The C-terminal domain-containing transcription-repair-coupling factor protein of a Clostridiales bacterium presented a mixed chemical surface. Aliphatic and aromatic side chains lay among lysines and acidic loops, so a binder had to cover the nonpolar groups without stranding the charged ones away from water or a partner.

Target sequence: MDSVGYDLYLRILADAISQEQGGKSHEVKKETGIDLILDAFIPEKYVSGSEMRIDIYKKIASVVNEEDIAELTDELIDRFGDIPQPVLNLFLIAQIKNLCELLGISKVTQVGNEVTFLLEEEQDLPLAALSALAAVFTPRVNLIFTPHPCFVLKKGNANLSDEVYELLVHYKNIKAHS

Starting minibinder, 66 residues: MNLTPEQRAALTEEYERRFDEALRRAREAGEPERAGAAIVLLFAEVDAYGLDSDDMDPIVERFLNQ

Predicted complex (target, then binder):
């Protein structure tokens, strides 16, 4: 359950957007929350200045597709050398967030070896696509409808964050061909 | 987007709460260097809502310098 503070935060954002648009009503969609156990950061040894690291965090946050990742990868290698794993993990976080937004997933939460994907509250859930997704990953993916619609991935033999990404790519492909 | 002082203070408090929670969780998990995901997610959210990401630099800088 989201905290009461987060609901207040969304109302504050809606008010700020309304003020910018001359008082017009505006609905603010909740951004996807990602809570994965993953070492994801820009090491000081890789980029030593805090101002420079902040700029690179902003660039990573702006990634929306594979072309953006390739361009940023080339830039980082040219400027700082081979990309350390914690920075690659930041790319993964950005990719997971983008996939979740596309797929109607409002929150991804890891507890131990399980990851829960909370679905956006939609009037019509894509049940056929969700069932197909669960069938691809059986028995490691379970659909749960109460109290809120979600699916849960149990860790297999690979790194869990990579399995999360793989599952989301499969879901994207299923929805694109339905 | 221009925020009133009250709106800016409220957003700052929420974002600082998120960073404090991320640090607390990292310490409990024994995974000391994972705060960067929170930074990426903050800037992505700020961009998505049309906020000025430069307004968030002081929060991120305090977080990085802890």
């Amino acid at each position: 359950m989201d905290s009461v503070g987060y609901d207040l935060y969304l109302r504050i954002l809606a008010d700020a957007i309304s003020q910018e648009q001359g008082g017009k009503s505006h609905e603010v969609k909740k951004e996807t929350g990602i809570d994965l156990i993953l070492d994801a950061f820009i090491p000081e040894k890789y980029v030593s200045g805090s101002e420079m690291r902040i700029d690179i965090y902003k660039k990573i946050a702006s990634v929306v597709n594979e072309e953006d990742i390739a361009e940023l990868t080339d830039e980082l290698i040219d400027r700082f050398g081979d990309i350390p794993q914690p920075v690659l993990n930041l790319f993964l976080i950005a990719q997971i967030k983008n996939l979740c937004e596309l797929l109607g997933i409002s929150k991804v939460t890891q507890v131990g070896n399980e990851v829960t994907f909370l679905l956006e509250e939609e009037q019509d859930l894509p049940l056929a696509a969700l069932s197909a997704l669960a069938a691809v990953f059986t028995p490691r993916v379970n659909l749960i409808f109460t109290p809120h619609p979600c699916f849960v991935l149990k860790k297999g033999n690979a790194n869990l964050s990579d399995e999360v990404y793989e599952l989301l790519v499969h879901y994207k492909n299923i929805k694109a061909h339905s | 987007m221009n925020l009133t002082p009250e709106q800016r203070a409220a957003l700052t408090e929420e974002y600082e709460r998120r960073f404090d929670e991320a640090l607390r969780r990292a310490r409990e998990a024994g995974e000391p260097e994972r705060a960067g995901a929170a930074i990426v997610l903050l800037f992505a959210e700020v961009d998505a809502y049309g906020l000025d990401s430069d307004d968030m630099d002081p929060i991120v800088e305090r977080f990085l310098n802890q």

All structures and binding outcomes described here were computed, not measured. In the starting model, binder helix 2 laid V40, L41 and F43 against target residues including I60, I93 and Y57. Helix 1 covered target Y9, and helix 3 met target I54 and K58. This sequence was the first working design, and each candidate was compared with the working design from which it was made.

## Candidate 1: position 47

D47Q was predicted to be neutral for binding. On helix 2, glutamine kept the aspartate's hydrogen bond to target S62 and added one to the backbone of target K58. The negative charge thus seemed dispensable, but the extra bond brought no evident benefit, and D47 stayed.

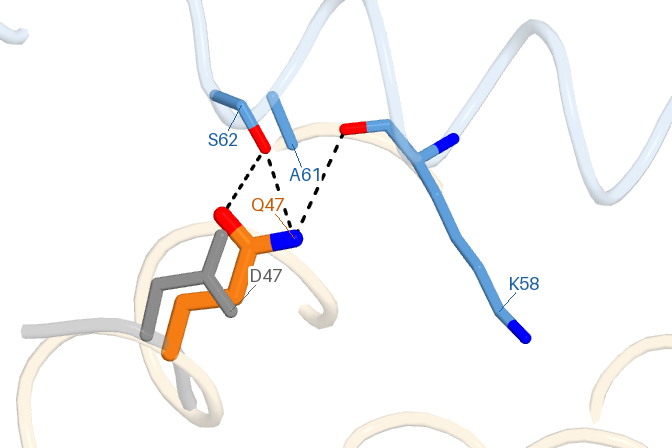
D47Q beside target K58, A61 and S62, with the old side chain gray, the new one orange and target residues blue. Only one of the repeated predictions is pictured each time, with dashes for its possible hydrogen bonds; only those that persist from model to model count as bonds in the text.

## Candidate 2: position 51

When L51Y was modeled, the complex was destabilized. The loop leucine had rested against target L13, whereas tyrosine found no lasting partner. Its larger, polar-tipped ring probably fitted this aliphatic contact poorly.

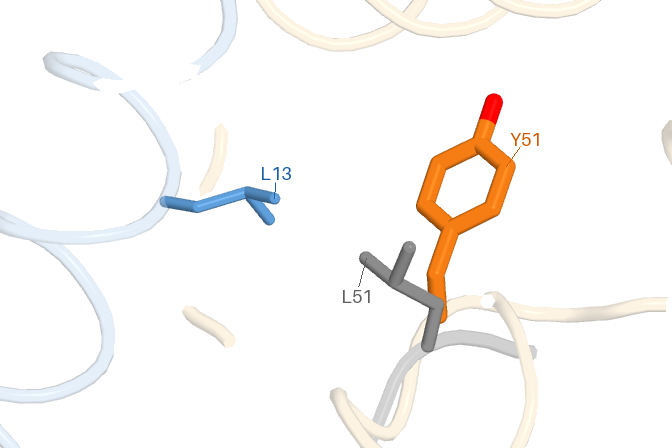
L51Y beside target L13.

## Candidate 3: positions 25, 35, 41 and 44

The modeled R25K+A35V+L41I+A44R variant was seemingly no different as a binder and was not retained. Lysine preserved the salt bridge to target D35, and binder position 35 still only grazed target A40. On helix 2, isoleucine gave up most of leucine's packing against target I34, I93 and K97. Arginine added bonds to target A61, N98 and E101 but brought positive charge near target K97. Gains and losses may have canceled.

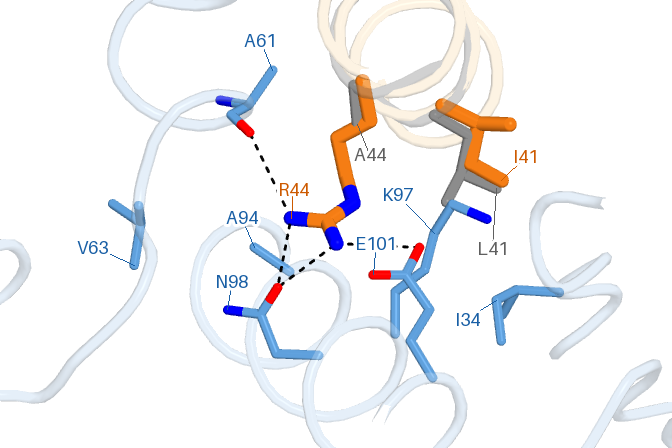
A44R and L41I with target I34, A61, K97, N98 and E101.

## Candidate 4: position 60

In the V60Y variant, predicted recognition of the target was poorer. Both side chains reached from helix 3 to target I54, so the contacts did not explain the decline.

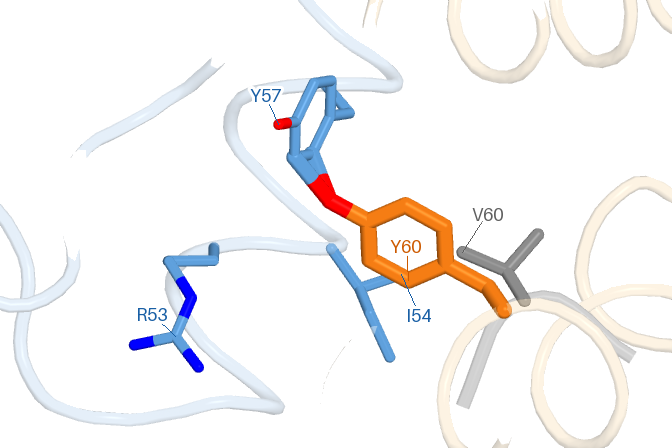
V60Y with target R53, I54 and Y57.

## Candidate 5: position 11

L11Y was computed to be neutral for binding and was set aside. The helix 1 leucine had touched target Y9 and I12, and tyrosine kept only the former. A new backbone hydrogen bond between binder E33 and target A40 may have offset the loss.

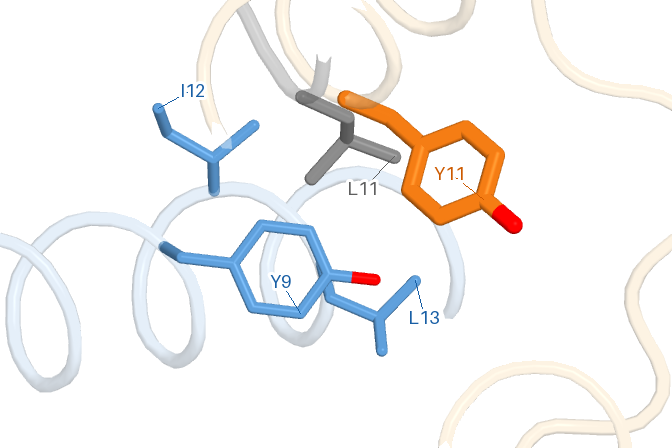
L11Y with target Y9, I12 and L13.

## Candidate 6: positions 15, 34, 39 and 49

When Y15H+R34I+I39V+Y49F was modeled, the complex became less stable. Histidine and valine preserved the contacts with target Y9 and Y57, respectively, but isoleucine removed the salt bridge to target D39. Phenylalanine maintained ring packing yet, having no hydroxyl, lost the hydrogen bonds to the backbone of target K29 and E31. Either polar loss could have contributed.

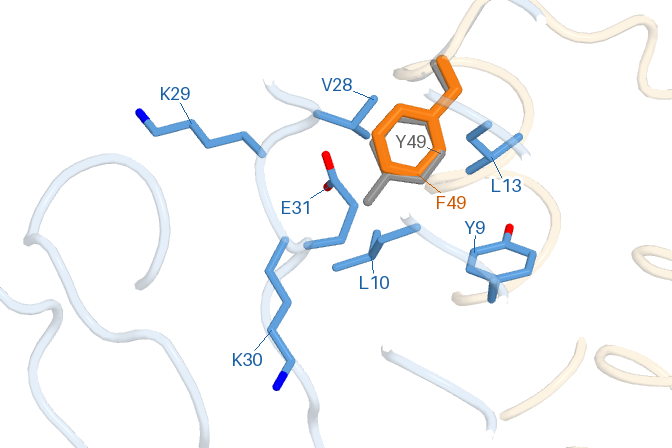
Y49F with target Y9, L13, V28, K29 and E31.

## Candidate 7: positions 31, 33, 39 and 41

Modeled with the target, E31L+E33Q+I39L+L41D appeared to be a far weaker binder. Binder L31 exchanged a like-charge encounter with target D39 for packing against target I37 and L38, and binder L39 still met target Y57. However, binder Q33 lost target F41, while binder D41 traded nonpolar packing for a salt bridge to target K97. Placing a carboxylate near target I34 and I93 was plausibly costly, although that substitution was not tested alone.

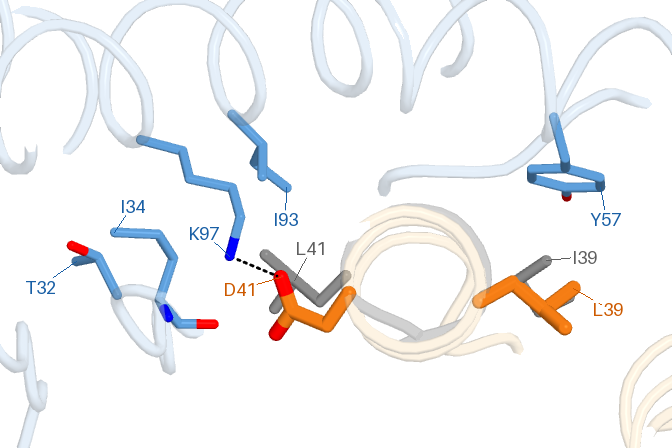
L41D and I39L with target I34, Y57, I93 and K97.

## Candidate 8: positions 34, 45, 54 and 61

In the R34K+E45I+D54W+E61M variant, computed recognition was poorer. Lysine moved a salt bridge from target D39 to target D35. The other substitutions each removed a polar link: isoleucine to target Y9, tryptophan to target K58 and methionine to target S50. Added packing, including methionine's against target I54, apparently did not compensate.

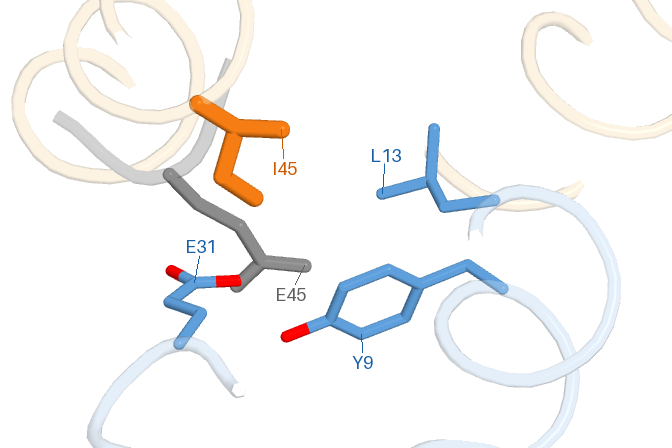
E45I with target Y9, L13 and E31.

## Candidate 9: position 36

G36Q was predicted to be favorable for binding and entered the working design. The helix 2 glycine had offered a backbone hydrogen bond to target A40. Glutamine instead lay against target F41 and hydrogen-bonded to target Y57. Its methylene groups and terminal amide likely suited a site with both aromatic surface and a hydroxyl.

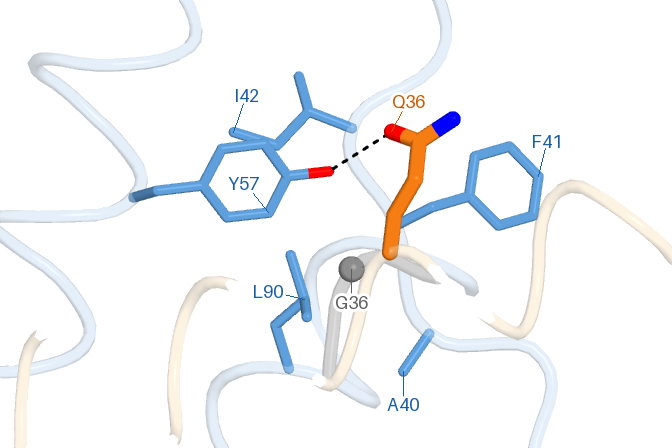
G36Q with target A40, F41 and Y57.

## Candidate 10: position 48

When A48V was modeled, the complex was greatly destabilized. Alanine on helix 2 had nestled against target E31, but the variant could not be placed reliably on the target. A branched side chain may have been too bulky for this close approach.

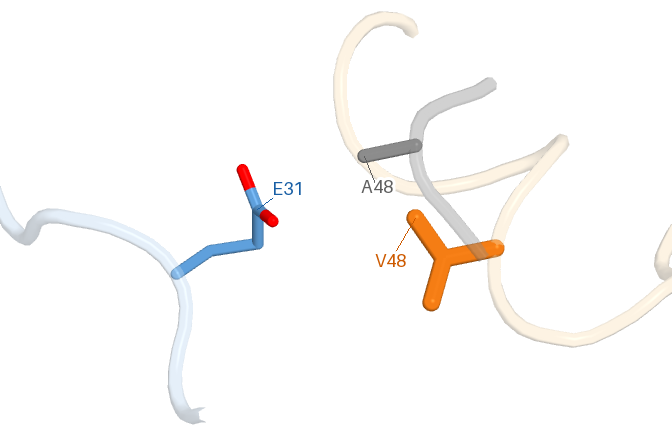
A48V laid onto the earlier design's pose, beside target E31.

## Candidate 11: positions 14, 33, 43 and 49

The modeled E14F+E33F+F43Y+Y49Q variant was seemingly a weaker binder. Binder F14 extended its packing to target G5 and Y6, and binder F33 kept target F41. In contrast, binder Y43 lost target I54, and binder Q49 lost target Y9, V28 and E31. Thinner packing along helix 2 was a possible cause, though no single substitution could be blamed.

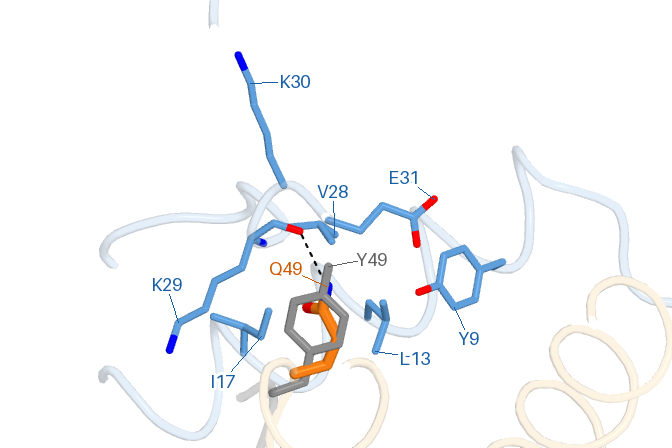
Y49Q with target Y9, L13, V28, K29 and E31.

## Candidate 12: positions 36, 41, 48 and 57

In the Q36R+L41K+A48S+D57H variant, predicted recognition was far poorer. No dependable binding arrangement emerged, so the new contacts were unknown. The substitutions put charge where leucine had met target I34 and I93, removed an acidic partner of target K58, and altered the residues facing target F41 and E31. Any of these might have mattered.

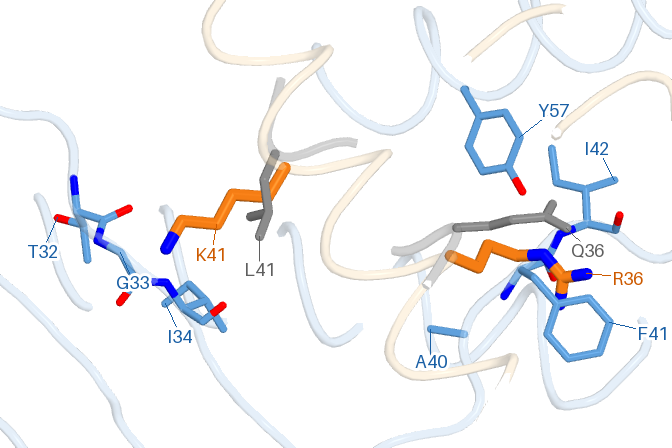
Q36R and L41K laid onto the earlier design's pose, with target I34, A40, F41 and Y57.

## Candidate 13: position 7

Q7Y was neutral for predicted binding and was not adopted. On helix 1, glutamine had touched target I12 and A16 and hydrogen-bonded to target Q19. Tyrosine touched target L8 and I12 and bonded to target D15, apparently an even exchange.

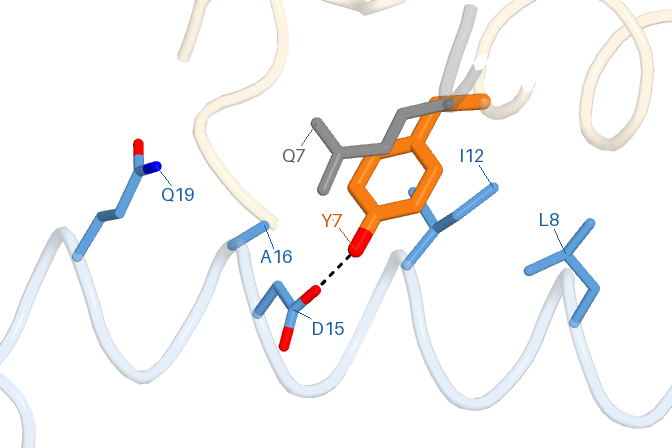
Q7Y with target L8, I12, D15, A16 and Q19.

## Candidate 14: position 36

When Q36T was modeled, the complex was severely destabilized. Threonine retained target F41 but hydrogen-bonded to the backbone of target A40 instead of target Y57. Glycine had also lacked the tyrosine bond, so threonine's beta branching, which is often awkward in helices, may have added to the cost.

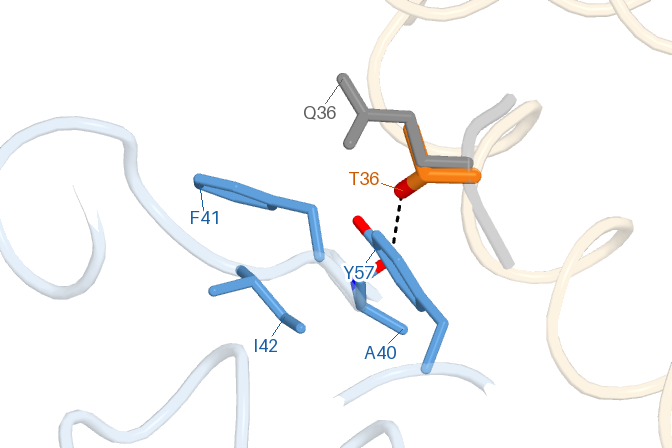
Q36T with target A40, F41 and Y57.

## Candidate 15: positions 7, 25, 36 and 65

The modeled Q7E+R25E+Q36G+N65D variant was seemingly a stronger binder and became the working design. The binder shifted on the target, and its E7 now lay against target Y9. Binder E25 lost the salt bridge to target D35, the restored glycine regained its backbone bond to target A40, and binder D65 formed a hydrogen bond to target S50 where asparagine had no steady partner. With four substitutions and a changed pose, the gain could not be assigned to one residue.

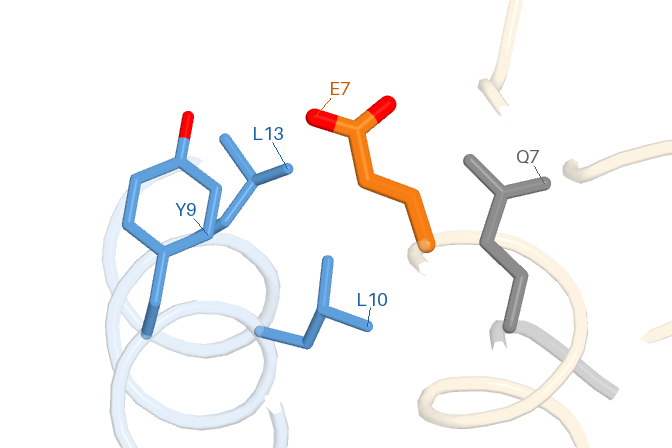
Q7E with target Y9, L10 and L13, the old binder laid onto the new pose.

## Candidate 16: position 65

In the D65N variant, predicted recognition was intact. On helix 3, asparagine only brushed target S50, to which aspartate had hydrogen-bonded. That bond was therefore unlikely to explain the preceding gain by itself. The working design kept D65.

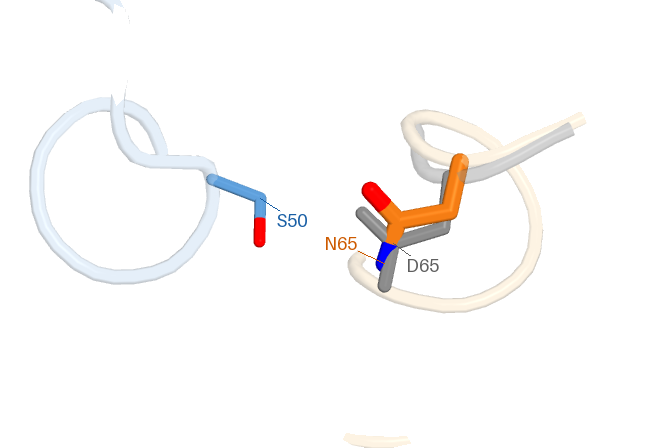
D65N beside target S50.

## The resulting design

Candidate 15 was the best overall and was predicted to bind far better than the start. With glycine restored at position 36, it differed from the starting sequence only by Q7E+R25E+N65D.

Final sequence: MNLTPEERAALTEEYERRFDEALREAREAGEPERAGAAIVLLFAEVDAYGLDSDDMDPIVERFLDQ

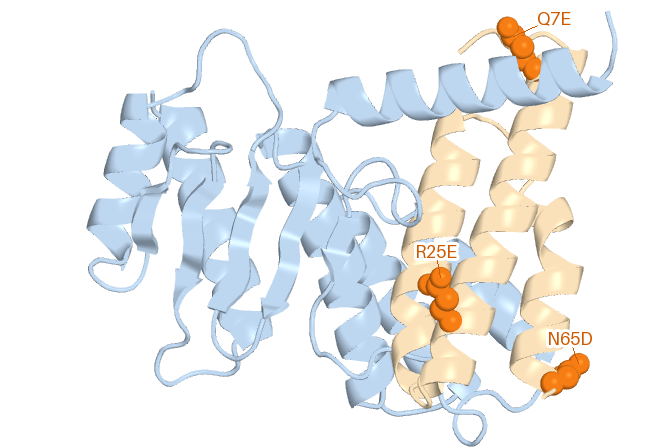
The whole final complex, with the target pale blue, the binder pale orange and the side chains that differ from the start as orange spheres.

The predictions favored a nonpolar center on binder helix 2: I39 and F43 against target Y57, V40 against target I60 and A61, and an aliphatic residue at position 41 near target I34 and I93. Around it, they favored a small alanine at binder position 48, tyrosine at 49, leucine at 51 and a hydrogen-bonding side chain at 47 for target S62. Binder position 36 accommodated glycine or glutamine. On helix 3, the best model paired D54 and D57 with target K58 and covered target I54 with V60 and L64, while helix 1 positions 7 and 11 tolerated change.

Single substitutions argued against threonine at binder position 36, valine at 48 and tyrosine at 51 or 60. With less certainty, combined substitutions argued against charge at position 41, replacement of binder Y49, and trading the interface's polar links for hydrophobic bulk.